Design review of a minibinder against a helix-turn-helix DNA binding domain protein

The target was a helix-turn-helix DNA binding domain protein.

Target sequence: MTDRPKAKPSHEPSQDLTDAQAAMDEAWKVYEEKRHAYRKAIADELRASGISHAKMAALTSYTEETVRHIAREYKVPPKRKPTVRPLKD

Starting binder sequence: MSPEEILEEFKRELAEGIRFYEENKDANAALLAMFEAYQKHRELLYEKLERALEEGDEEKAEETKQFIKRLNSLFDWAVDYVYKEAALQQ

Predicted starting complex, target first:
Amino acid sequence: MTDRPKAKPSHEPSQDLTDAQAAMDEAWKVYEEKRHAYRKAIADELRASGISHAKMAALTSYTEETVRHIAREYKVPPKRKPTVRPLKD
Amino acid sequence: MSPEEILEEFKRELAEGIRFYEENKDANAALLAMFEAYQKHRELLYEKLERALEEGDEEKAEETKQFIKRLNSLFDWAVDYVYKEAALQQ
Repeated sequence: MTDRPKAKPSHEPSQDLTDAQAAMDEAWKVYEEKRHAYRKAIADELRASGISHAKMAALTSYTEETVRHIAREYKVPPKRKPTVRPLKD
Repeated sequence: MSPEEILEEFKRELAEGIRFYEENKDANAALLAMFEAYQKHRELLYEKLERALEEGDEEKAEETKQFIKRLNSLFDWAVDYVYKEAALQQ
């Protein structure tokens, strides 16, 4: 008289799936930590060296436009007023 | 799949993740979805870069490096966008 329940339980994830989800969450946390450190290192180097955004971009895995954005976000002051022909504008 | 097609597909997946964030206001879910797309497309581009380097094709290797820079910058922009928007809602 108890051979089948009236309704099956909802699907529960396997251990493999649960582990994969946890691994993705951890990878994201590591990425975000490294992203912050990398952006800060770029800003600190720009501030210390005064090299152009174009030269910094050549040394990094970002475009010049992104380097310029990072400098602005981290409040890296310009060493001199920009020329009338700035990069990529 | 060419590097151009890889980048264009990534752009579409980023747009979907941003739209998801804007509709649901769930920054963590949007960021994880976009990060998964980023890892997938980054892996595809690095596979092409490795092959070009193994073949000694310097022109193709340099071209692929430029697509990787564009991929990284697009994702960095998307992450920055979601964080800034989420901060404004708190």

Nothing here was measured, and every structure and outcome is a computed prediction.

The first round applied Asn28→Lys + Ala37→Ser + Tyr83→Asp to the starting binder. Of the old residues, only Tyr83 had a steady partner, the target's Glu32. The call on predicted binding was better, and the variant became the incumbent. Lys28 grazed the target's Asp25 and Trp28, Ser37 made no lasting contact, and Asp83 sat near the like charge of Glu32. A lysine beside an acidic residue may have helped, but the mutations were not tested separately.

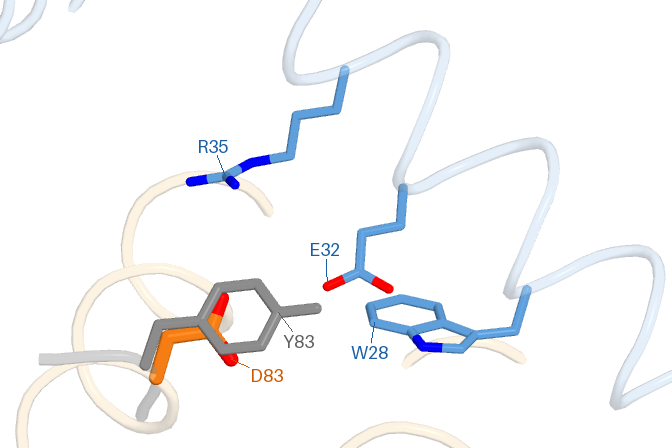
Tyr83→Asp beside target Trp28, Glu32 and Arg35, with the old side chain in gray, the new one in orange and target residues in blue. In every panel, a dashed line is a polar contact in that particular model; the text goes by what most predictions agree on, which may be fewer bonds.

Ser73→Tyr replaced a serine on the binder's third helix that hydrogen-bonded to the target's Thr63, backbone included, and to Thr66. With it applied, predicted binding was greatly reduced, and the incumbent stayed. The variant could not be placed on the target with confidence. The ring was probably too bulky for a spot where a short hydroxyl side chain had fitted against the threonines.

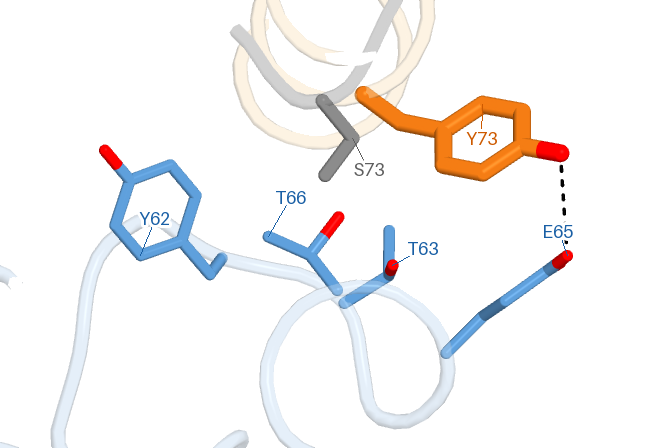
Ser73→Tyr with target Tyr62, Thr63, Glu65 and Thr66.

Asp76→Glu lengthened a third-helix acid that formed salt bridges with the target's Arg35 and Arg39 and rested against its Tyr62. Once this variant was considered, binding was expected to fall far below the incumbent's, so aspartate was kept. No reliable pose emerged. Since the charge was unchanged, the arginines seemed to need the carboxylate at a particular distance from the helix.

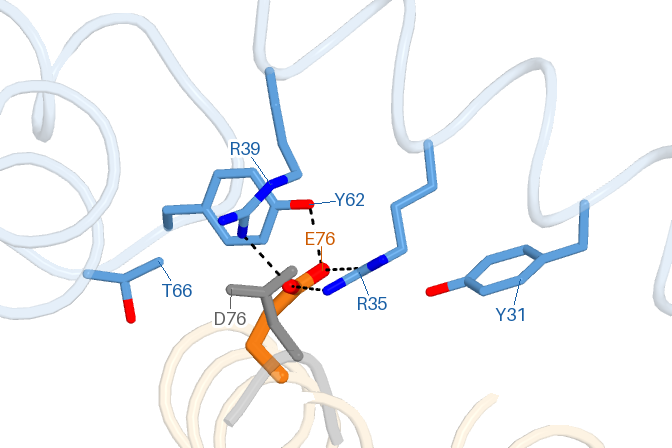
Asp76→Glu among target Tyr31, Arg35, Arg39, Tyr62 and Thr66.

Leu31→Val + Phe35→His + Val79→Asp changed binder residues that all lay against the target's Trp28. Phe35 also met target Ala27 and Tyr31, and Val79 met target Arg35. The computed call was far worse, and the set was dropped. The bound arrangement became uncertain. Putting polar and charged groups on a hydrophobic patch was a plausible cause, though no single mutation could be blamed.

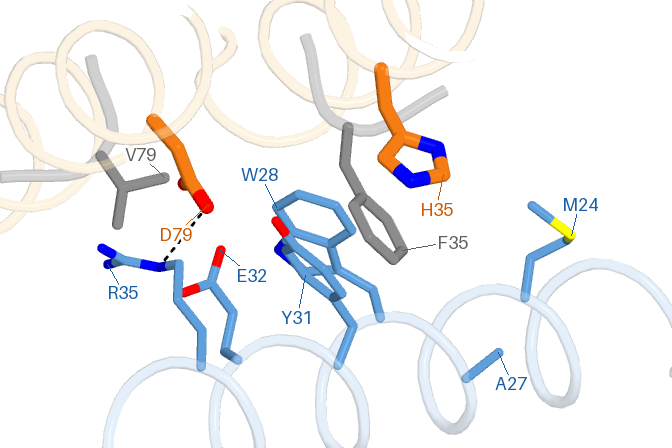
Phe35→His + Val79→Asp with target Met24, Ala27, Trp28, Tyr31, Glu32 and Arg35.

The next round combined Lys28→Phe + Gln39→Asn + Asp80→Gly. Lys28 had brushed the target's Asp25 and Trp28, Gln39 had brushed its Met24 and Ala27, and Asp80 had sat near its like-charged Glu73. With these applied, modelled binding was sharply reduced, and the incumbent stood. There was no dependable complex to inspect. Glycine may have loosened the third helix, or the lysine's charge may have been missed.

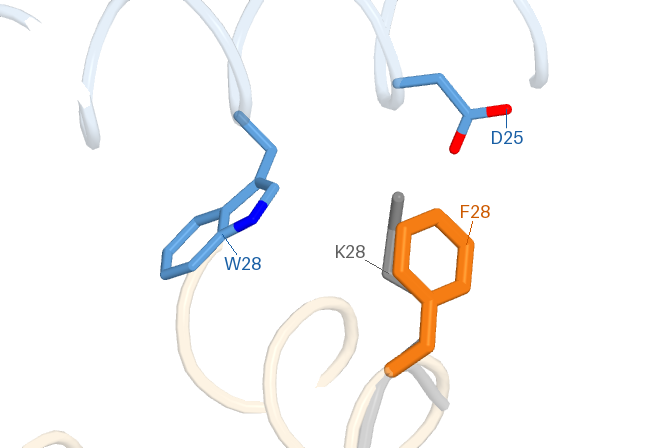
Lys28→Phe, overlaid on the earlier design's pose, with target Asp25 and Trp28.

Phe75→Met changed a third-helix residue that leaned on the target's Trp28 and Tyr31. For this variant, binding was expected to increase relative to the incumbent, which it replaced. Met75 touched only Tyr31, while the binder's Asp80 gained salt bridges to target Arg35 and Arg39. A flexible side chain may have let the helix settle more favorably against the arginines than the rigid ring had.

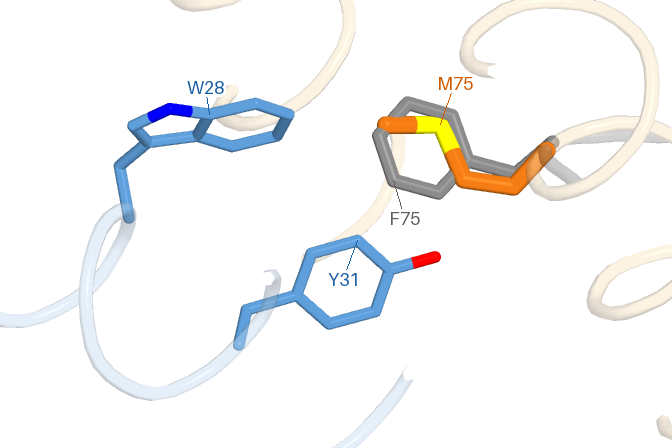
Phe75→Met beside target Trp28 and Tyr31.

Ser73→Gly removed the binder side chain that hydrogen-bonded to the target's Thr63 and Thr66. The predicted call was far worse, and serine stayed. Gly73 only skimmed target Tyr62 and Thr66, and target Arg35 lost its backbone hydrogen bond with binder Asp76 and its salt bridge with binder Asp80. Taken with the tyrosine result, this suggested that the site needed a hydroxyl as well as a small size.

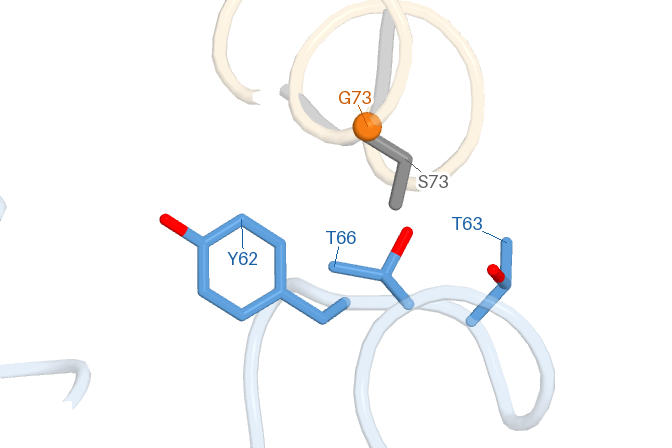
Ser73→Gly with target Tyr62, Thr63 and Thr66.

Phe35→Glu put an acid in place of the second-helix ring that covered the target's Ala27, Trp28 and Tyr31. With it applied, predicted binding was much weaker, and the mutation was discarded. The binder found no well-defined position. Burying a charge against a largely nonpolar surface is costly, and the aromatic packing was presumably lost as well.

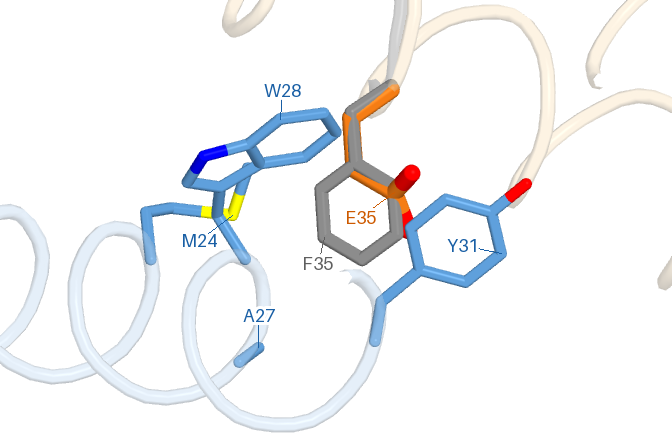
Phe35→Glu, overlaid on the earlier design's pose, with target Met24, Ala27, Trp28 and Tyr31.

Leu31→Val was then tried alone, at a second-helix position resting on the target's Trp28. Once this variant was considered, binding was expected to decrease, and the incumbent held. Val31 still lay against Trp28, but binder Asp76 lost its backbone hydrogen bond with target Arg35, and binder Lys84 came near the like charge of target Arg39. The local contact did not explain the loss, which may have come from a small shift across the interface.

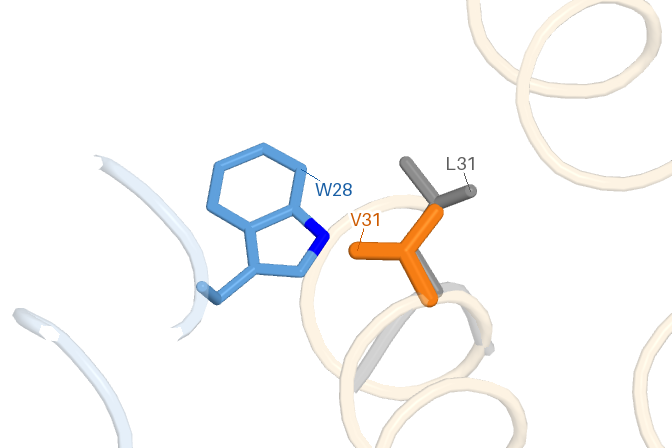
Leu31→Val beside target Trp28.

Tyr38→Thr shortened a second-helix residue that sat against the target's Tyr31. The call on modelled binding was far worse, so tyrosine remained. Thr38 had no consistent contact with the target, although binder Leu32 picked one up with target Asp25. Threonine was probably too short to replace the contact between the rings.

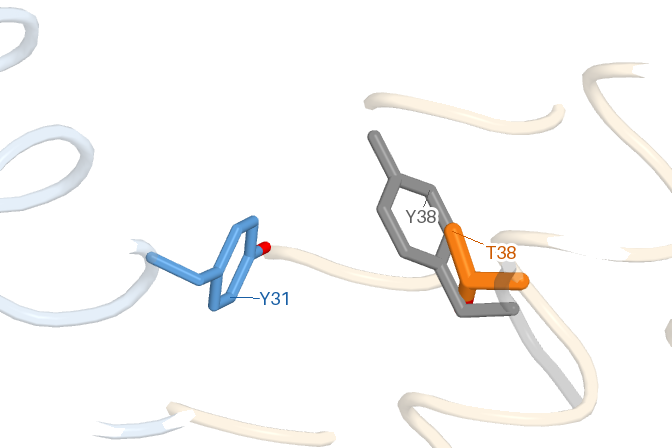
Tyr38→Thr beside target Tyr31.

Asn72→Gln + Asp76→Ala altered neighboring turns of the third helix. Asn72 had hydrogen-bonded to the backbone of target Ser61, Asp76 had paired with target Arg35 and Arg39, and both had touched target Tyr62. With the pair applied, computed binding was severely reduced, and neither was kept. No trustworthy pose was found. Alanine could not form the salt bridges, a likely cost, but this round could not apportion the loss.

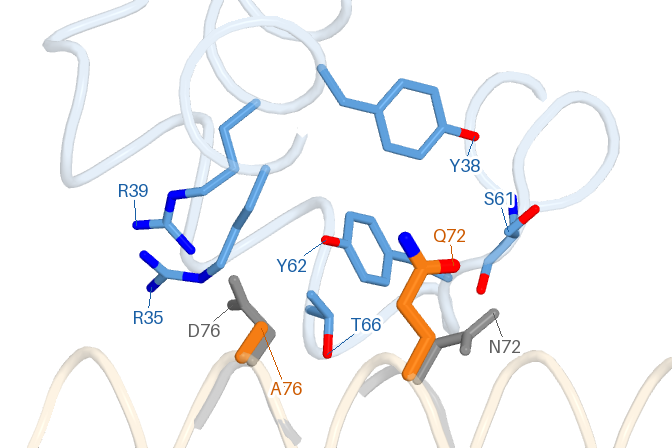
Asn72→Gln + Asp76→Ala, overlaid on the earlier design's pose, with target Arg35, Tyr38, Arg39, Ser61, Tyr62 and Thr66.

Phe35→Leu + Asp76→Glu + Asp80→Ala changed the binder's ring over target Ala27, Trp28 and Tyr31, along with the acids bridging to target Arg35 and Arg39. For this variant, binding was expected to drop far below that of the incumbent, which stayed. Its placement on the target was unresolved. Asp76→Glu had been very damaging alone, so little could be learned about the other mutations.

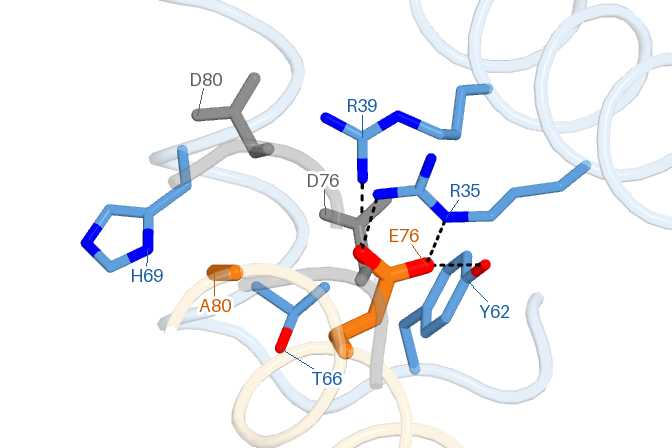
Asp76→Glu + Asp80→Ala with target Arg35, Arg39, Tyr62, Thr66 and His69.

Asn72→Gln, now by itself, extended the binder amide that bonded to the backbone of target Ser61 and nestled against that residue and Tyr62. The predicted call was far worse, and asparagine was retained. Gln72 kept only the Tyr62 contact. Binder Met75 also left target Tyr31, and binder Asp80 lost its bridge to target Arg35. The extra methylene apparently put the amide out of register with the target's loop.

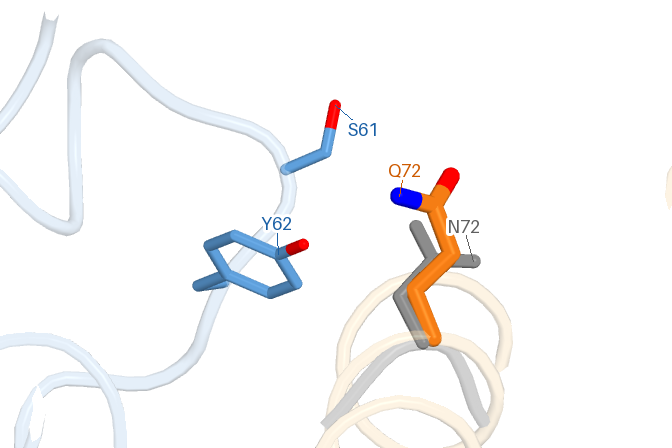
Asn72→Gln beside target Ser61 and Tyr62.

Glu36→Gln neutralized a second-helix residue that only just reached the target's Met24. With it applied, predicted binding was enhanced, and the variant became the incumbent. Gln36 made fuller contact with Met24. A neutral amide is easier to strip of water than a carboxylate, which probably suited this nonpolar neighbor.

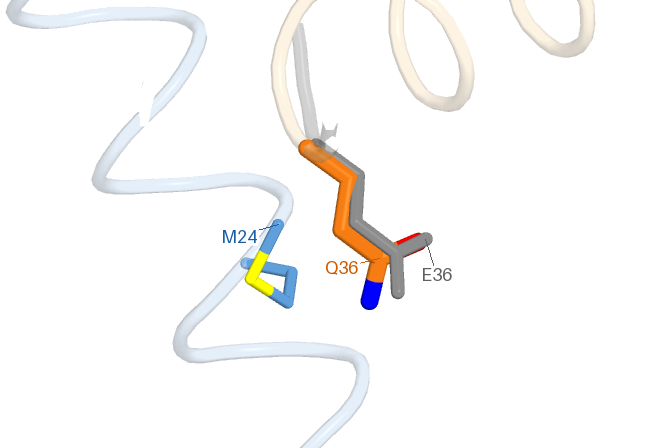
Glu36→Gln beside target Met24.

Leu31→Gly + Arg42→Ser trimmed the second helix's side chains. Leu31 had rested on the target's Trp28, while Arg42 had no stable target contact. Once this variant was considered, binding was expected to rise above the incumbent's, and both mutations were carried forward. Gly31 scarcely reached Trp28, Ser42 stayed free of the target, and target Arg35 lost its backbone hydrogen bond with binder Asp76 and its bridge with binder Asp80. These contacts did not explain the gain, and neither mutation could be credited alone.

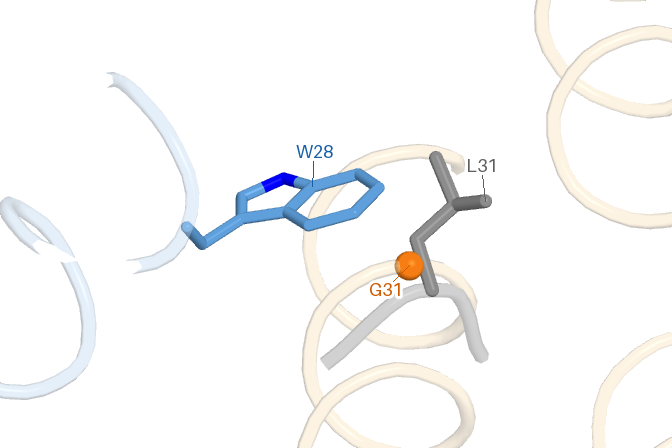
Leu31→Gly beside target Trp28.

Asn24→Ala + Ser73→Val + Asp76→Asn followed. Asn24, on the binder's first helix, had no steady partner, whereas Ser73 bonded to target Thr63 and Thr66, and Asp76 engaged target Arg35, Arg39 and Tyr62. With these applied, modelled binding was greatly reduced, and the incumbent was unchanged. No convincing complex formed. Losing the serine's hydroxyl, the aspartate's charge or both was the likely cause.

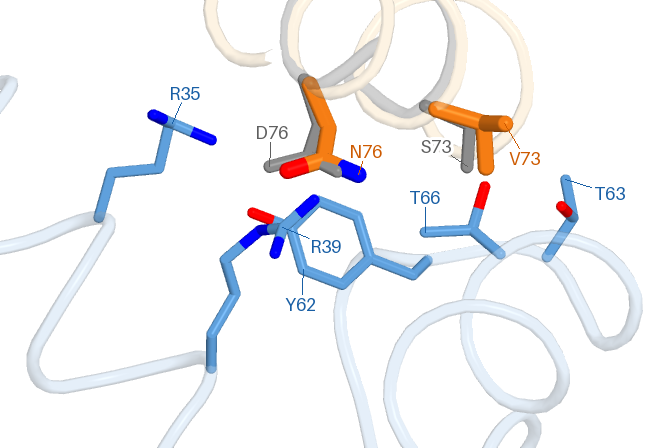
Ser73→Val + Asp76→Asn, overlaid on the earlier design's pose, with target Arg35, Arg39, Tyr62, Thr63 and Thr66.

Arg70→Gln + Lys84→His replaced basic residues on the third helix. Arg70 had lightly touched the target's Thr63, and Lys84 had formed a salt bridge with its Glu73. The computed call was worse, and the pair was set aside. Gln70 kept the light touch, while His84 had no lasting contact. The lost salt bridge was a plausible cause, though it was not isolated.

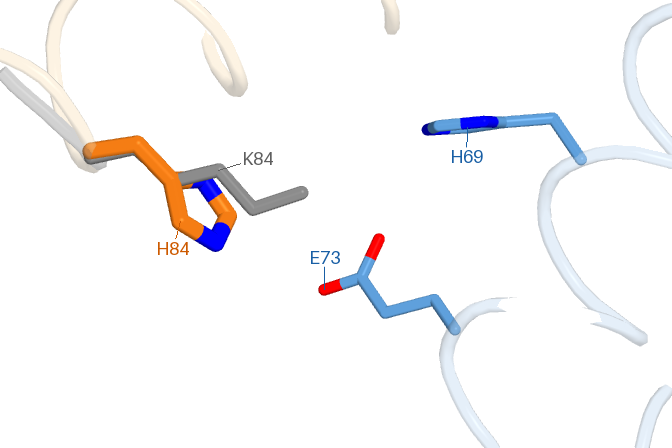
Lys84→His with target His69 and Glu73.

The best design was therefore the incumbent from the fifteenth round, carrying Asn28→Lys + Leu31→Gly + Glu36→Gln + Ala37→Ser + Arg42→Ser + Phe75→Met + Tyr83→Asp. It was predicted to bind far better than the start, with a confidently modelled interface. In that complex, binder Lys28 formed a salt bridge with target Asp25, and binder Asp83 with target Arg35.

Final binder sequence: MSPEEILEEFKRELAEGIRFYEENKDAKAAGLAMFQSYQKHSELLYEKLERALEEGDEEKAEETKQFIKRLNSLMDWAVDYVDKEAALQQ

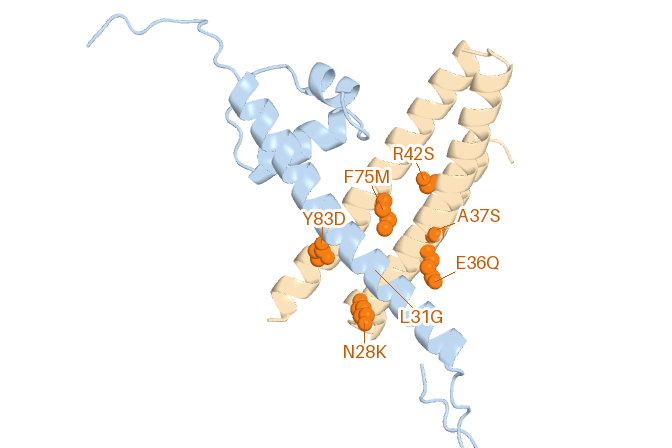
The whole final complex, with the target in pale blue, the binder in pale orange and side chains that differ from the start as orange spheres.

The predictions favored short, precisely placed polar side chains on the binder's third helix: Asn72 against the backbone of target Ser61, Ser73 against target Thr63 and Thr66, and Asp76 against target Arg35 and Arg39. Every variant that changed one of these fared far worse, even when it added only a methylene. Around them, binder Asp80 paired with target Arg39, and binder Lys84 with target Glu73. Binder Lys69 bonded to the backbone of target Ala57 and Thr60, but was never varied.

On the target's Met24, Ala27, Trp28 and Tyr31, the predictions favored uncharged packing from the binder: aromatic rings at 35 and 38, methionine over phenylalanine at 75, and glutamine over glutamate at 36, with Leu32 and Val79 lying against the tryptophan. Binder position 31 followed no simple size rule, since valine lost ground while glycine was part of a gain. The changes to avoid were a charge at 35, a short side chain at 38, and any resizing of the residues at 72, 73 and 76.